A binder for the YcgL domain-containing protein IPMB12_08750 faces a mixed surface, where charged and hydrophobic side chains lie close together on strands and loops. It has to cover the greasy parts without leaving buried polar groups unpartnered.

The target sequence is: MWCFIYRSTKKMGSYLYIEKENDFSPVPEELMKLFGKPVFAMKLYLDDARKLAAATPQEIKQKMAEQGYFLQMLREDDFKI

The starting nanobody is: ELQLVESGGGLVQAGGSLTVSCAASGDISSIFVMGWSRQAPGKERELVAEISDSGDTHYADTVKGRFTISRDNAKNTLYLQMNSLKPEDTAMYYCAAQTRTGLILGLHWGQGTQVTVSG

Computed backbone of the complex, before any changes:
Amino acid sequence: MWCFIYRSTKKMGSYLYIEKENDFSPVPEELMKLFGKPVFAMKLYLDDARKLAAATPQEIKQKMAEQGYFLQMLREDDFKI
Amino acid sequence: ELQLVESGGGLVQAGGSLTVSCAASGDISSIFVMGWSRQAPGKERELVAEISDSGDTHYADTVKGRFTISRDNAKNTLYLQMNSLKPEDTAMYYCAAQTRTGLILGLHWGQGTQVTVSG
Repeated sequence: MWCFIYRSTKKMGSYLYIEKENDFSPVPEELMKLFGKPVFAMKLYLDDARKLAAATPQEIKQKMAEQGYFLQMLREDDFKI
Repeated sequence: ELQLVESGGGLVQAGGSLTVSCAASGDISSIFVMGWSRQAPGKERELVAEISDSGDTHYADTVKGRFTISRDNAKNTLYLQMNSLKPEDTAMYYCAAQTRTGLILGLHWGQGTQVTVSG
């Protein structure tokens, strides 16, 4: 499936995956307030063989099917280096 | 491996100016966004400014008009020019790089440089 990935301007290292470019209607308004202004990062064809930093393609596809978006948060910044 | 080293922090009087720098070395080809975040004692880390590989910039509302982010691609060095400094700007300032290796997203931090604004 194709995904459009946006980065957060408030929470560096947070990424929001949506199915349609610039269509944030599936995303809860309170999540968008915390996420801030989304900035386009990349378009990605998600297949089951791909390796991703924090989640499997299957996990992402499941969340996309359930709620219409996927939120990825990279949290290894708690310990610098 | 990607390394980020900050420098240029120090003590400055309110209303003064300071430039902090971040030198990137190692696996720098994967970086697509660099930026500065800051953390004051007892507070969560907050984004200050960021710049993409295309040159697009974004600033926190609290620093717009006072801070300028820039990047010297020849030196792989990120700068933050801070003008009209206030005591509220006192924090540890961290350089950050958002990376993309193939389809893998990453976030890397430097160790930080202290900026202290007195007065």

Numbering runs sequentially along each chain and follows no antibody scheme. All structures and binding outcomes here are computed, not measured. The starting nanobody is the first working design, and it has no reliably modelled pose, so its contacts are unknown.

## Mutant 1

The binder's CDR3 takes L to I at position 103 and G to A at position 106. Upon these substitutions, the complex is predicted to form about as readily. The pose stays uncertain, and neither is kept.

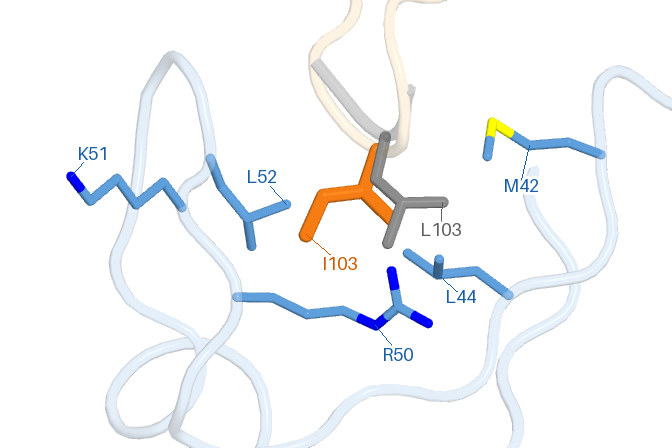
L to I at position 103, with the old side chain gray, the new one orange, and target M42, L44 and R50 among the residues in blue. Each close-up shows one of several predicted models, with close polar atoms joined by dashes; the text goes by what most predictions agree on, which may be fewer bonds.

## Mutant 2

G to N at position 35 in CDR1, compared with the working design, produces looser predicted binding. An amide may be awkward where there was no side chain, but no contacts confirm this.

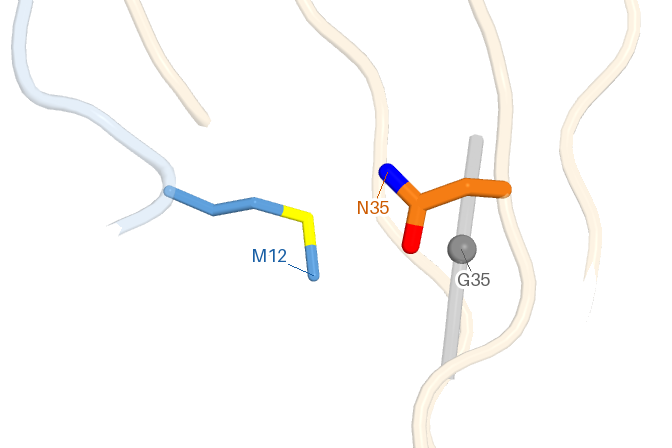
G to N at position 35, near target M12.

## Mutant 3

With V to W at position 33 in CDR1 and L to W at position 103, the modelled bond with the target is weaker than in the working design. Neither bulky ring can be blamed individually.

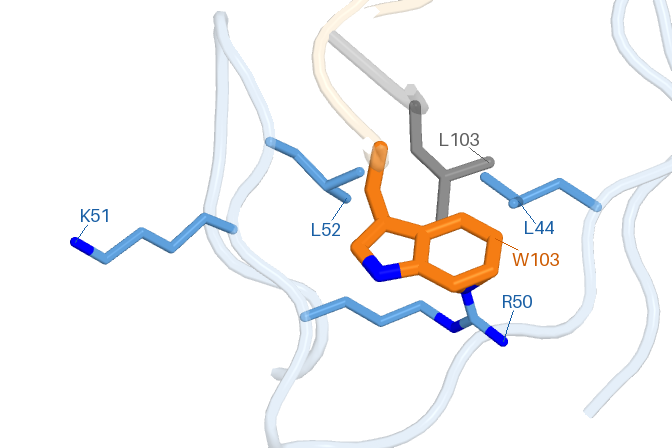
L to W at position 103, near target L44, R50, K51 and L52.

## Mutant 4

This mutant combines G to V at position 35 with L to V at position 107 in CDR3. It is expected to bind less tightly than the working design, with no dependable pose to explain why.

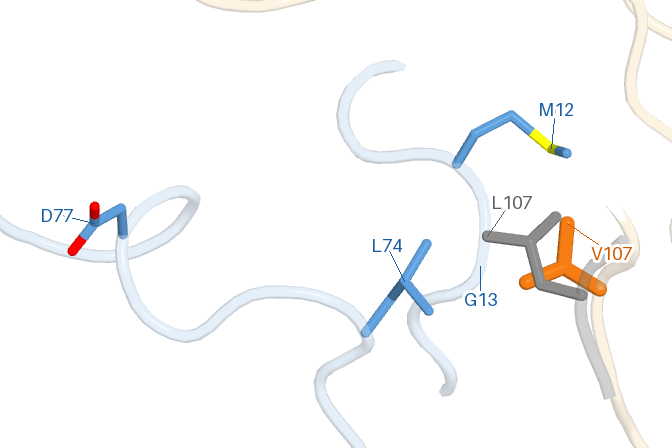
L to V at position 107, near target M12, G13 and L74.

## Mutant 5

Upon V to D at position 33, the complex is predicted to form less readily. This single substitution suggests that a carboxylate suits the position less than a hydrophobic group does.

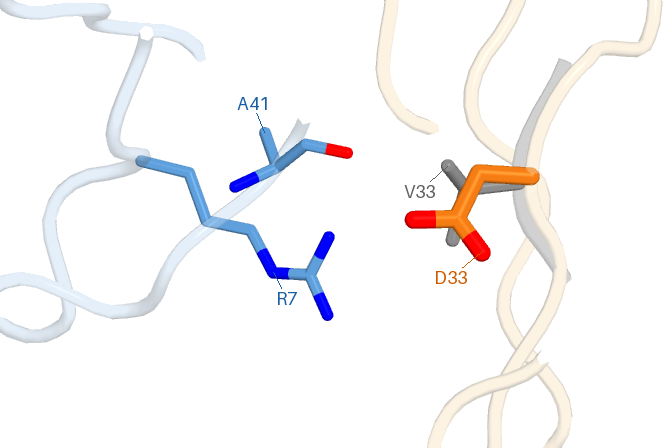
V to D at position 33, near target R7 and A41, with the old binder overlaid on the new pose.

## Mutant 6

V to D at position 33 returns alongside H to W at position 58 in CDR2. Compared with the working design, the pair produces looser computed binding. D33 is unfavorable alone, so the tryptophan's part is unclear.

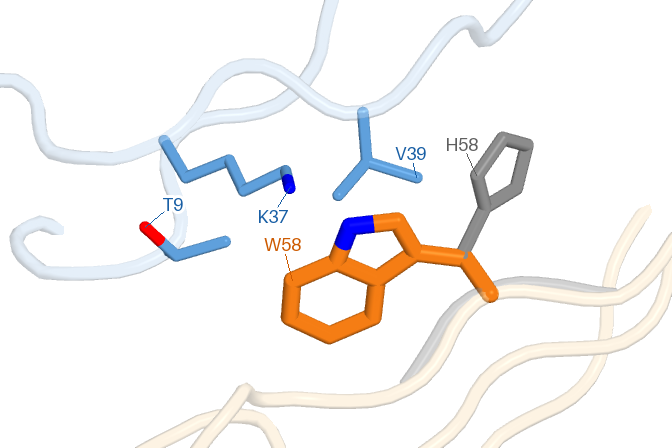
H to W at position 58, near target T9, K37 and V39, with the old binder overlaid on the new pose.

## Mutant 7

With G to R at position 35 and G to A at position 106, the predicted bond is weaker than in the working design. Every mutant replacing G35 fares worse, perhaps for lack of room.

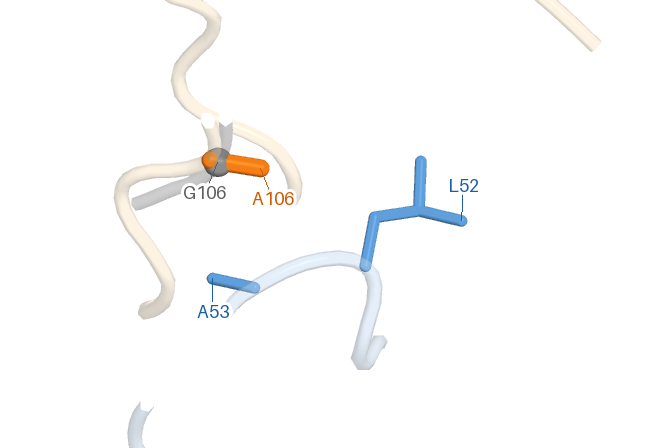
G to A at position 106, near target L52 and A53, with the old binder overlaid on the new pose.

## Mutant 8

Taken alone, I to L at position 104 in CDR3 is expected to leave binding about as tight. L104 only grazes target loop residues K51, L52 and A53, which may explain the indifference. It is not kept.

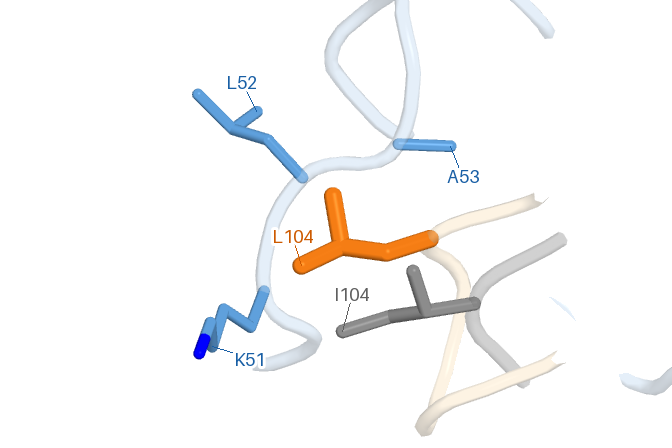
I to L at position 104, near target K51, L52 and A53.

## Mutant 9

Upon F to A at position 32 in CDR1 and L to E at position 103, the modelled complex forms less readily. Both remove hydrophobic surface, but no trustworthy contacts locate the cause.

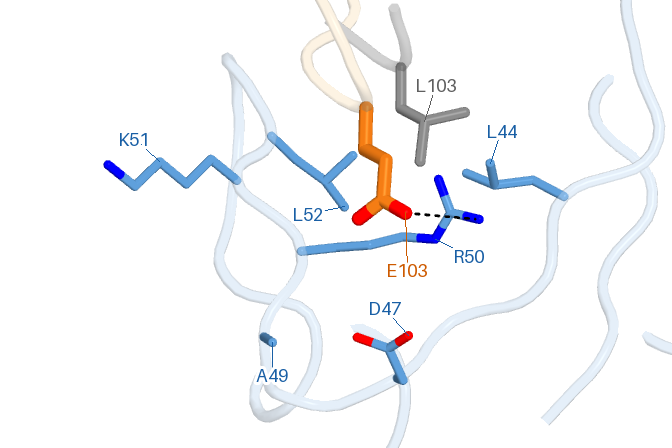
L to E at position 103, near target L44, D47 and R50.

## Mutant 10

The substitution is Q to E at position 98 in CDR3, still on the starting sequence. Compared with the working design, it produces far tighter predicted binding and is carried forward.

The binder now has a defined pose. E98 forms a salt bridge with target R7 and a hydrogen bond with Y15, both on strands, and rests against M12 in a target loop. Glutamate is nearly the same shape as glutamine, so the gain probably comes from pairing its charge with the arginine.

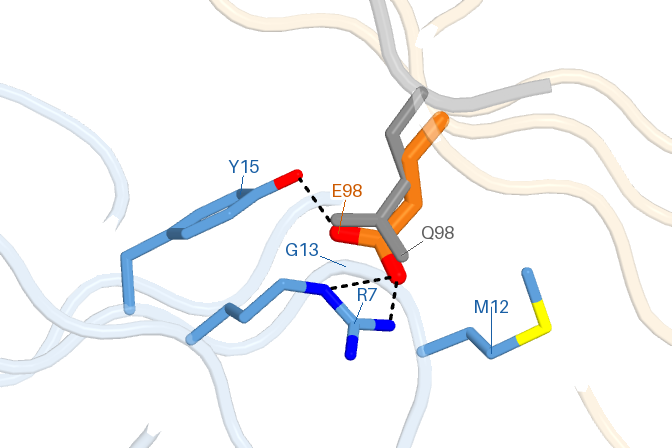
Q to E at position 98, near target R7, M12 and Y15.

## Mutant 11

V to D at position 33 joins H to Q at position 58. V33 lies against target R7, and H58 against target T9. In this variant, the predicted bond is far weaker than in the working design, and the pose becomes uncertain. An acid near R7 might look attractive, but aspartate probably gives up useful nonpolar packing. The share of Q58 is unknown.

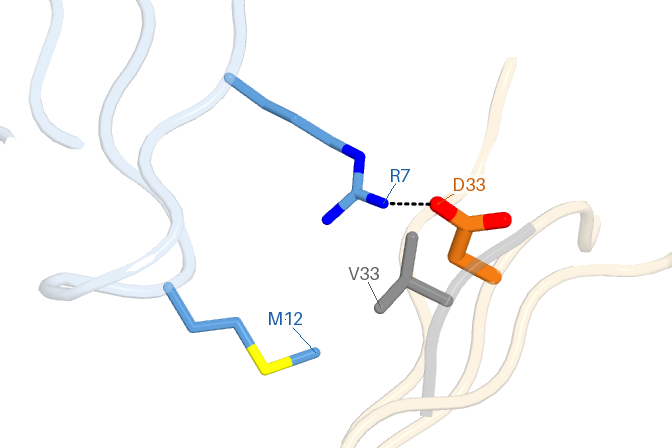
V to D at position 33, near target R7 and M12.

## Mutant 12

CDR3 takes R to K at position 100 and L to H at position 103. R100 hydrogen bonds to the backbone of target A41 and touches M42, while L103 leans on target L44 and R50. Taken together, the substitutions are predicted to tighten binding, and both are kept.

K100 retains the M42 contact, though not the backbone bond in this model. H103 preserves leucine's contacts and adds a hydrogen bond to R50. That bond could explain the gain, but neither substitution is tested alone.

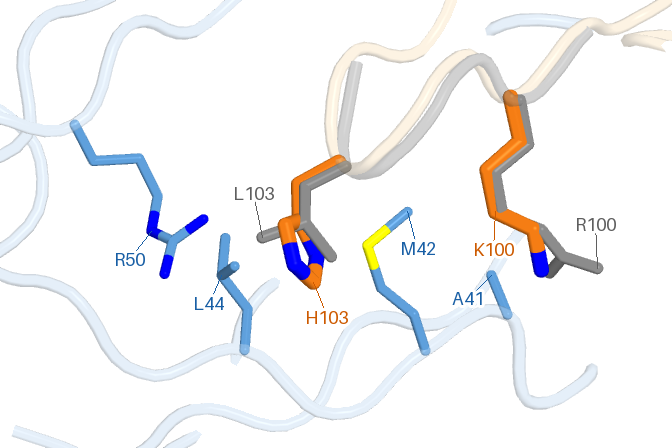
L to H at position 103 and R to K at position 100, near target A41, M42, L44 and R50.

## Mutant 13

E to H at position 98 comes with I to F at position 104. E98 engages target R7, M12 and Y15, and I104 touches target A53. Upon these substitutions, the complex is predicted to form far less readily, with no settled pose. Losing the salt bridge is a likely cause, although the larger F104 may also crowd the target loop.

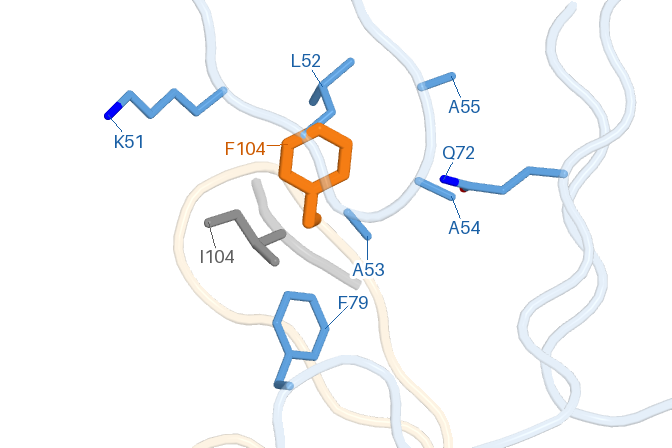
I to F at position 104, overlaid on the earlier pose near target K51, L52 and A53.

## Mutant 14

I to T at position 28 changes a CDR1 residue with no consistent target contact. Compared with the working design, it produces roughly equivalent modelled binding and is not kept. T28 also makes no lasting contact. Elsewhere, binder H103 gains a hydrogen bond to the backbone of target K51, without evident benefit.

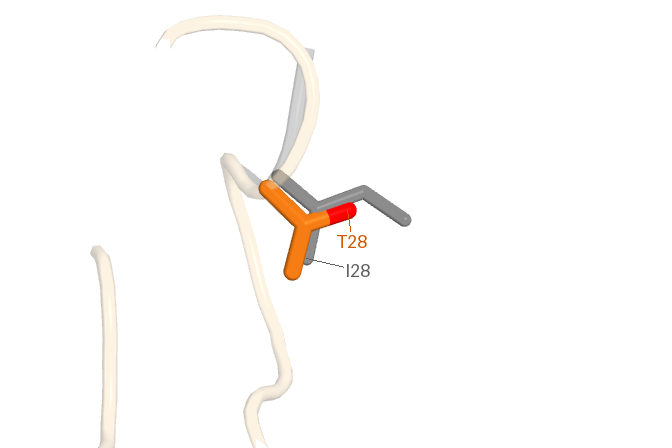
I to T at position 28, with no target residue close enough to draw.

## Mutant 15

V to W at position 33 and H to N at position 58 replace the residues touching target R7 and T9, respectively. In this variant, the predicted bond is stronger than in the working design, and both are carried forward.

W33 still lies against R7, and N58 hydrogen bonds to the backbone of T9. An indole offers arginine a broad face, and an amide suits exposed loop backbone, so either could help. W33 also appears in the unfavorable mutant 3, but with a different partner substitution and without E98.

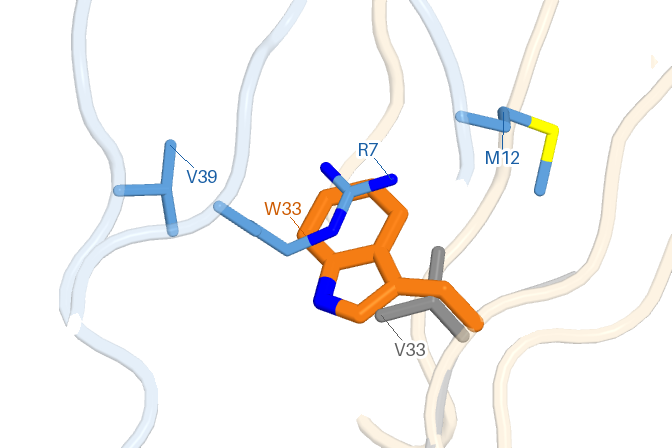
V to W at position 33, near target R7, M12 and V39.

## Mutant 16

This mutant has E to V at position 50 in CDR2 and K to I at position 100. E50 forms a salt bridge with target R7. K100 touches target M42 and, in the current model, hydrogen bonds to the A41 backbone. The variant is expected to bind far less tightly than the working design, and its pose is unresolved. Neither new side chain can make polar bonds, which plausibly accounts for the loss.

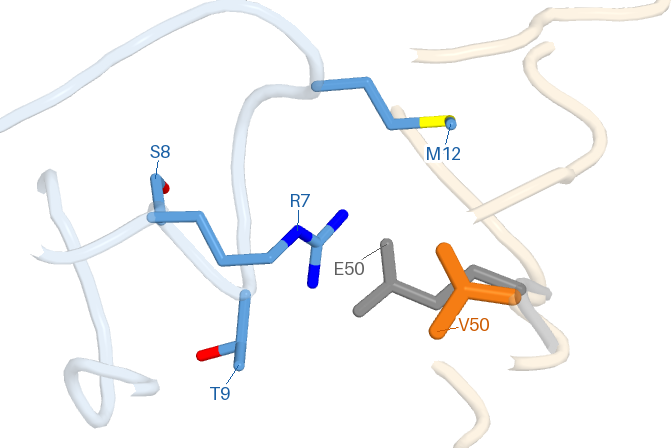
E to V at position 50, overlaid on the earlier pose near target R7, S8, T9 and M12.

## Mutant 17

K to Q at position 100 accompanies L to Q at position 105 in CDR3. K100 meets target A41 and M42, while L105 covers target Y15 and M42. Upon these substitutions, the modelled complex forms far less readily and loses its clear pose. A polar amide probably suits the patch under L105 poorly, though the loss of lysine may contribute.

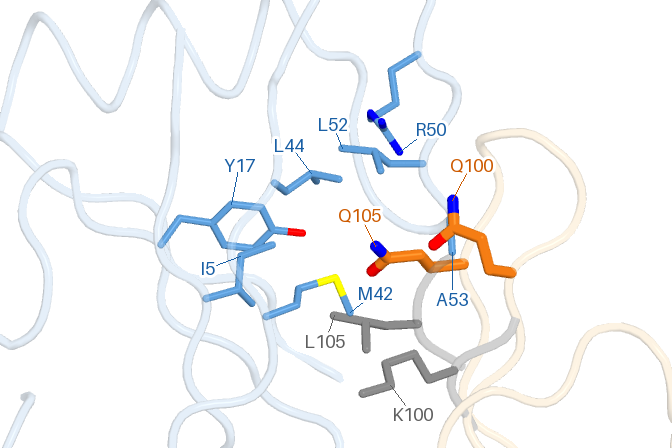
L to Q at position 105 and K to Q at position 100, near target I5, Y17, M42 and L44.

## Mutant 18

E to D at position 98 shortens the side chain that contacts target R7, M12 and Y15. Compared with the working design, it produces far looser predicted binding, and no reliable pose remains. The charge is unchanged, so reach appears essential: aspartate may be too short to engage R7 and Y15 together.

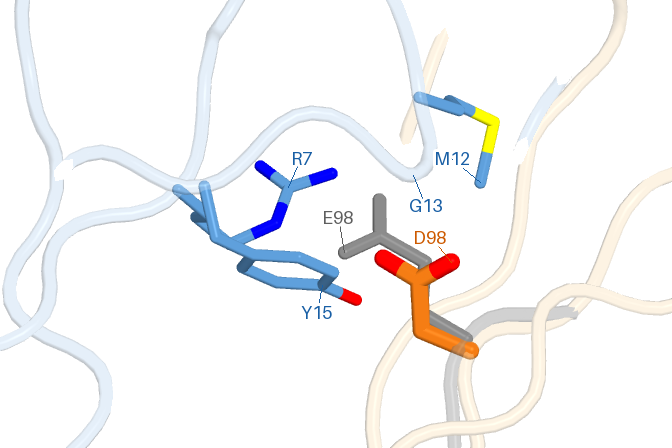
E to D at position 98, overlaid on the earlier pose near target R7, M12 and Y15.

## Mutant 19

CDR3 takes A to L at position 96 and H to E at position 103. A96 sits against target M12, while H103 touches target L44 and hydrogen bonds to R50. In this variant, the computed bond is far weaker than in the working design, and the pose is undefined. Leucine may crowd M12, or glutamate may sit poorly on L44 despite the nearby arginine.

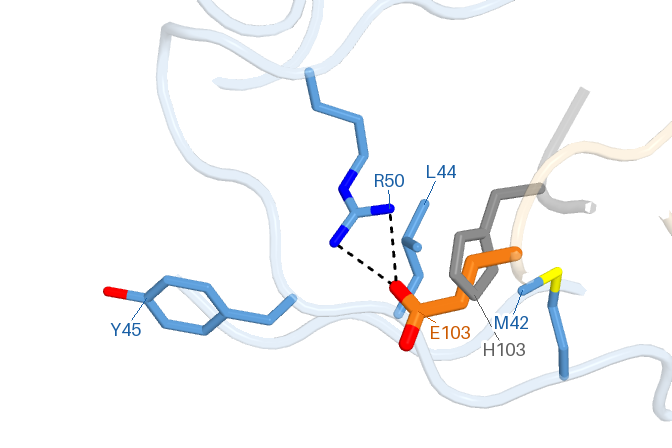
H to E at position 103, near target M42, L44 and R50.

## The resulting design

Mutant 15 is the best design overall, with a confidently modelled interface and far better predicted binding than the start. It carries V to W at position 33, H to N at position 58, Q to E at position 98, R to K at position 100 and L to H at position 103.

Its sequence is: ELQLVESGGGLVQAGGSLTVSCAASGDISSIFWMGWSRQAPGKERELVAEISDSGDTNYADTVKGRFTISRDNAKNTLYLQMNSLKPEDTAMYYCAAETKTGHILGLHWGQGTQVTVSG

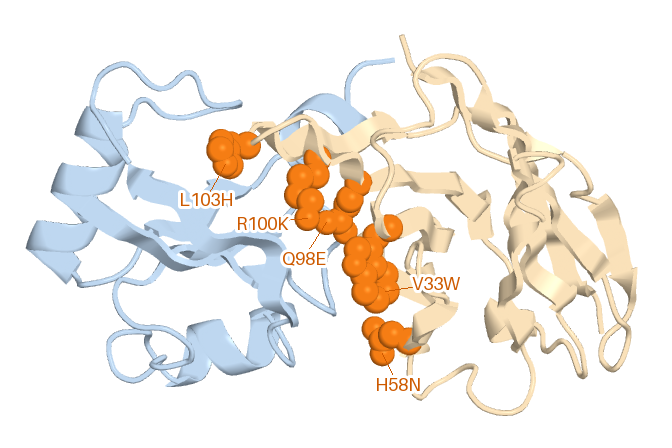
The whole final complex, with the target pale blue, the binder pale orange and the side chains that differ from the start as orange spheres.

The predictions favor a binder organized around target R7. The clearest preference is glutamate at binder position 98, where neither glutamine nor aspartate serves. Binder E50 supplies a second salt bridge to that arginine, and W33 packs against it. Nearby, the models favor side chains that can hydrogen bond: N58 to the backbone of target T9, K100 to the backbone of target A41, and H103 to target R50. Support for these five residues comes from contacts and paired substitutions.

Nonpolar side chains complete the interface. Binder A96, L107 and framework L47 gather around target M12, while binder L105 covers target Y15 and M42, and binder I104 meets target A53.

The predictions disfavor aspartate at position 33 and, at least in the starting sequence, replacing G35. Paired substitutions also caution against bulk at position 96, glutamate at 103, a polar residue at 105, and hydrophobic replacements at 50 and 100. An acid is favored where its length and position suit a target arginine, and merely being near one does not appear to be enough.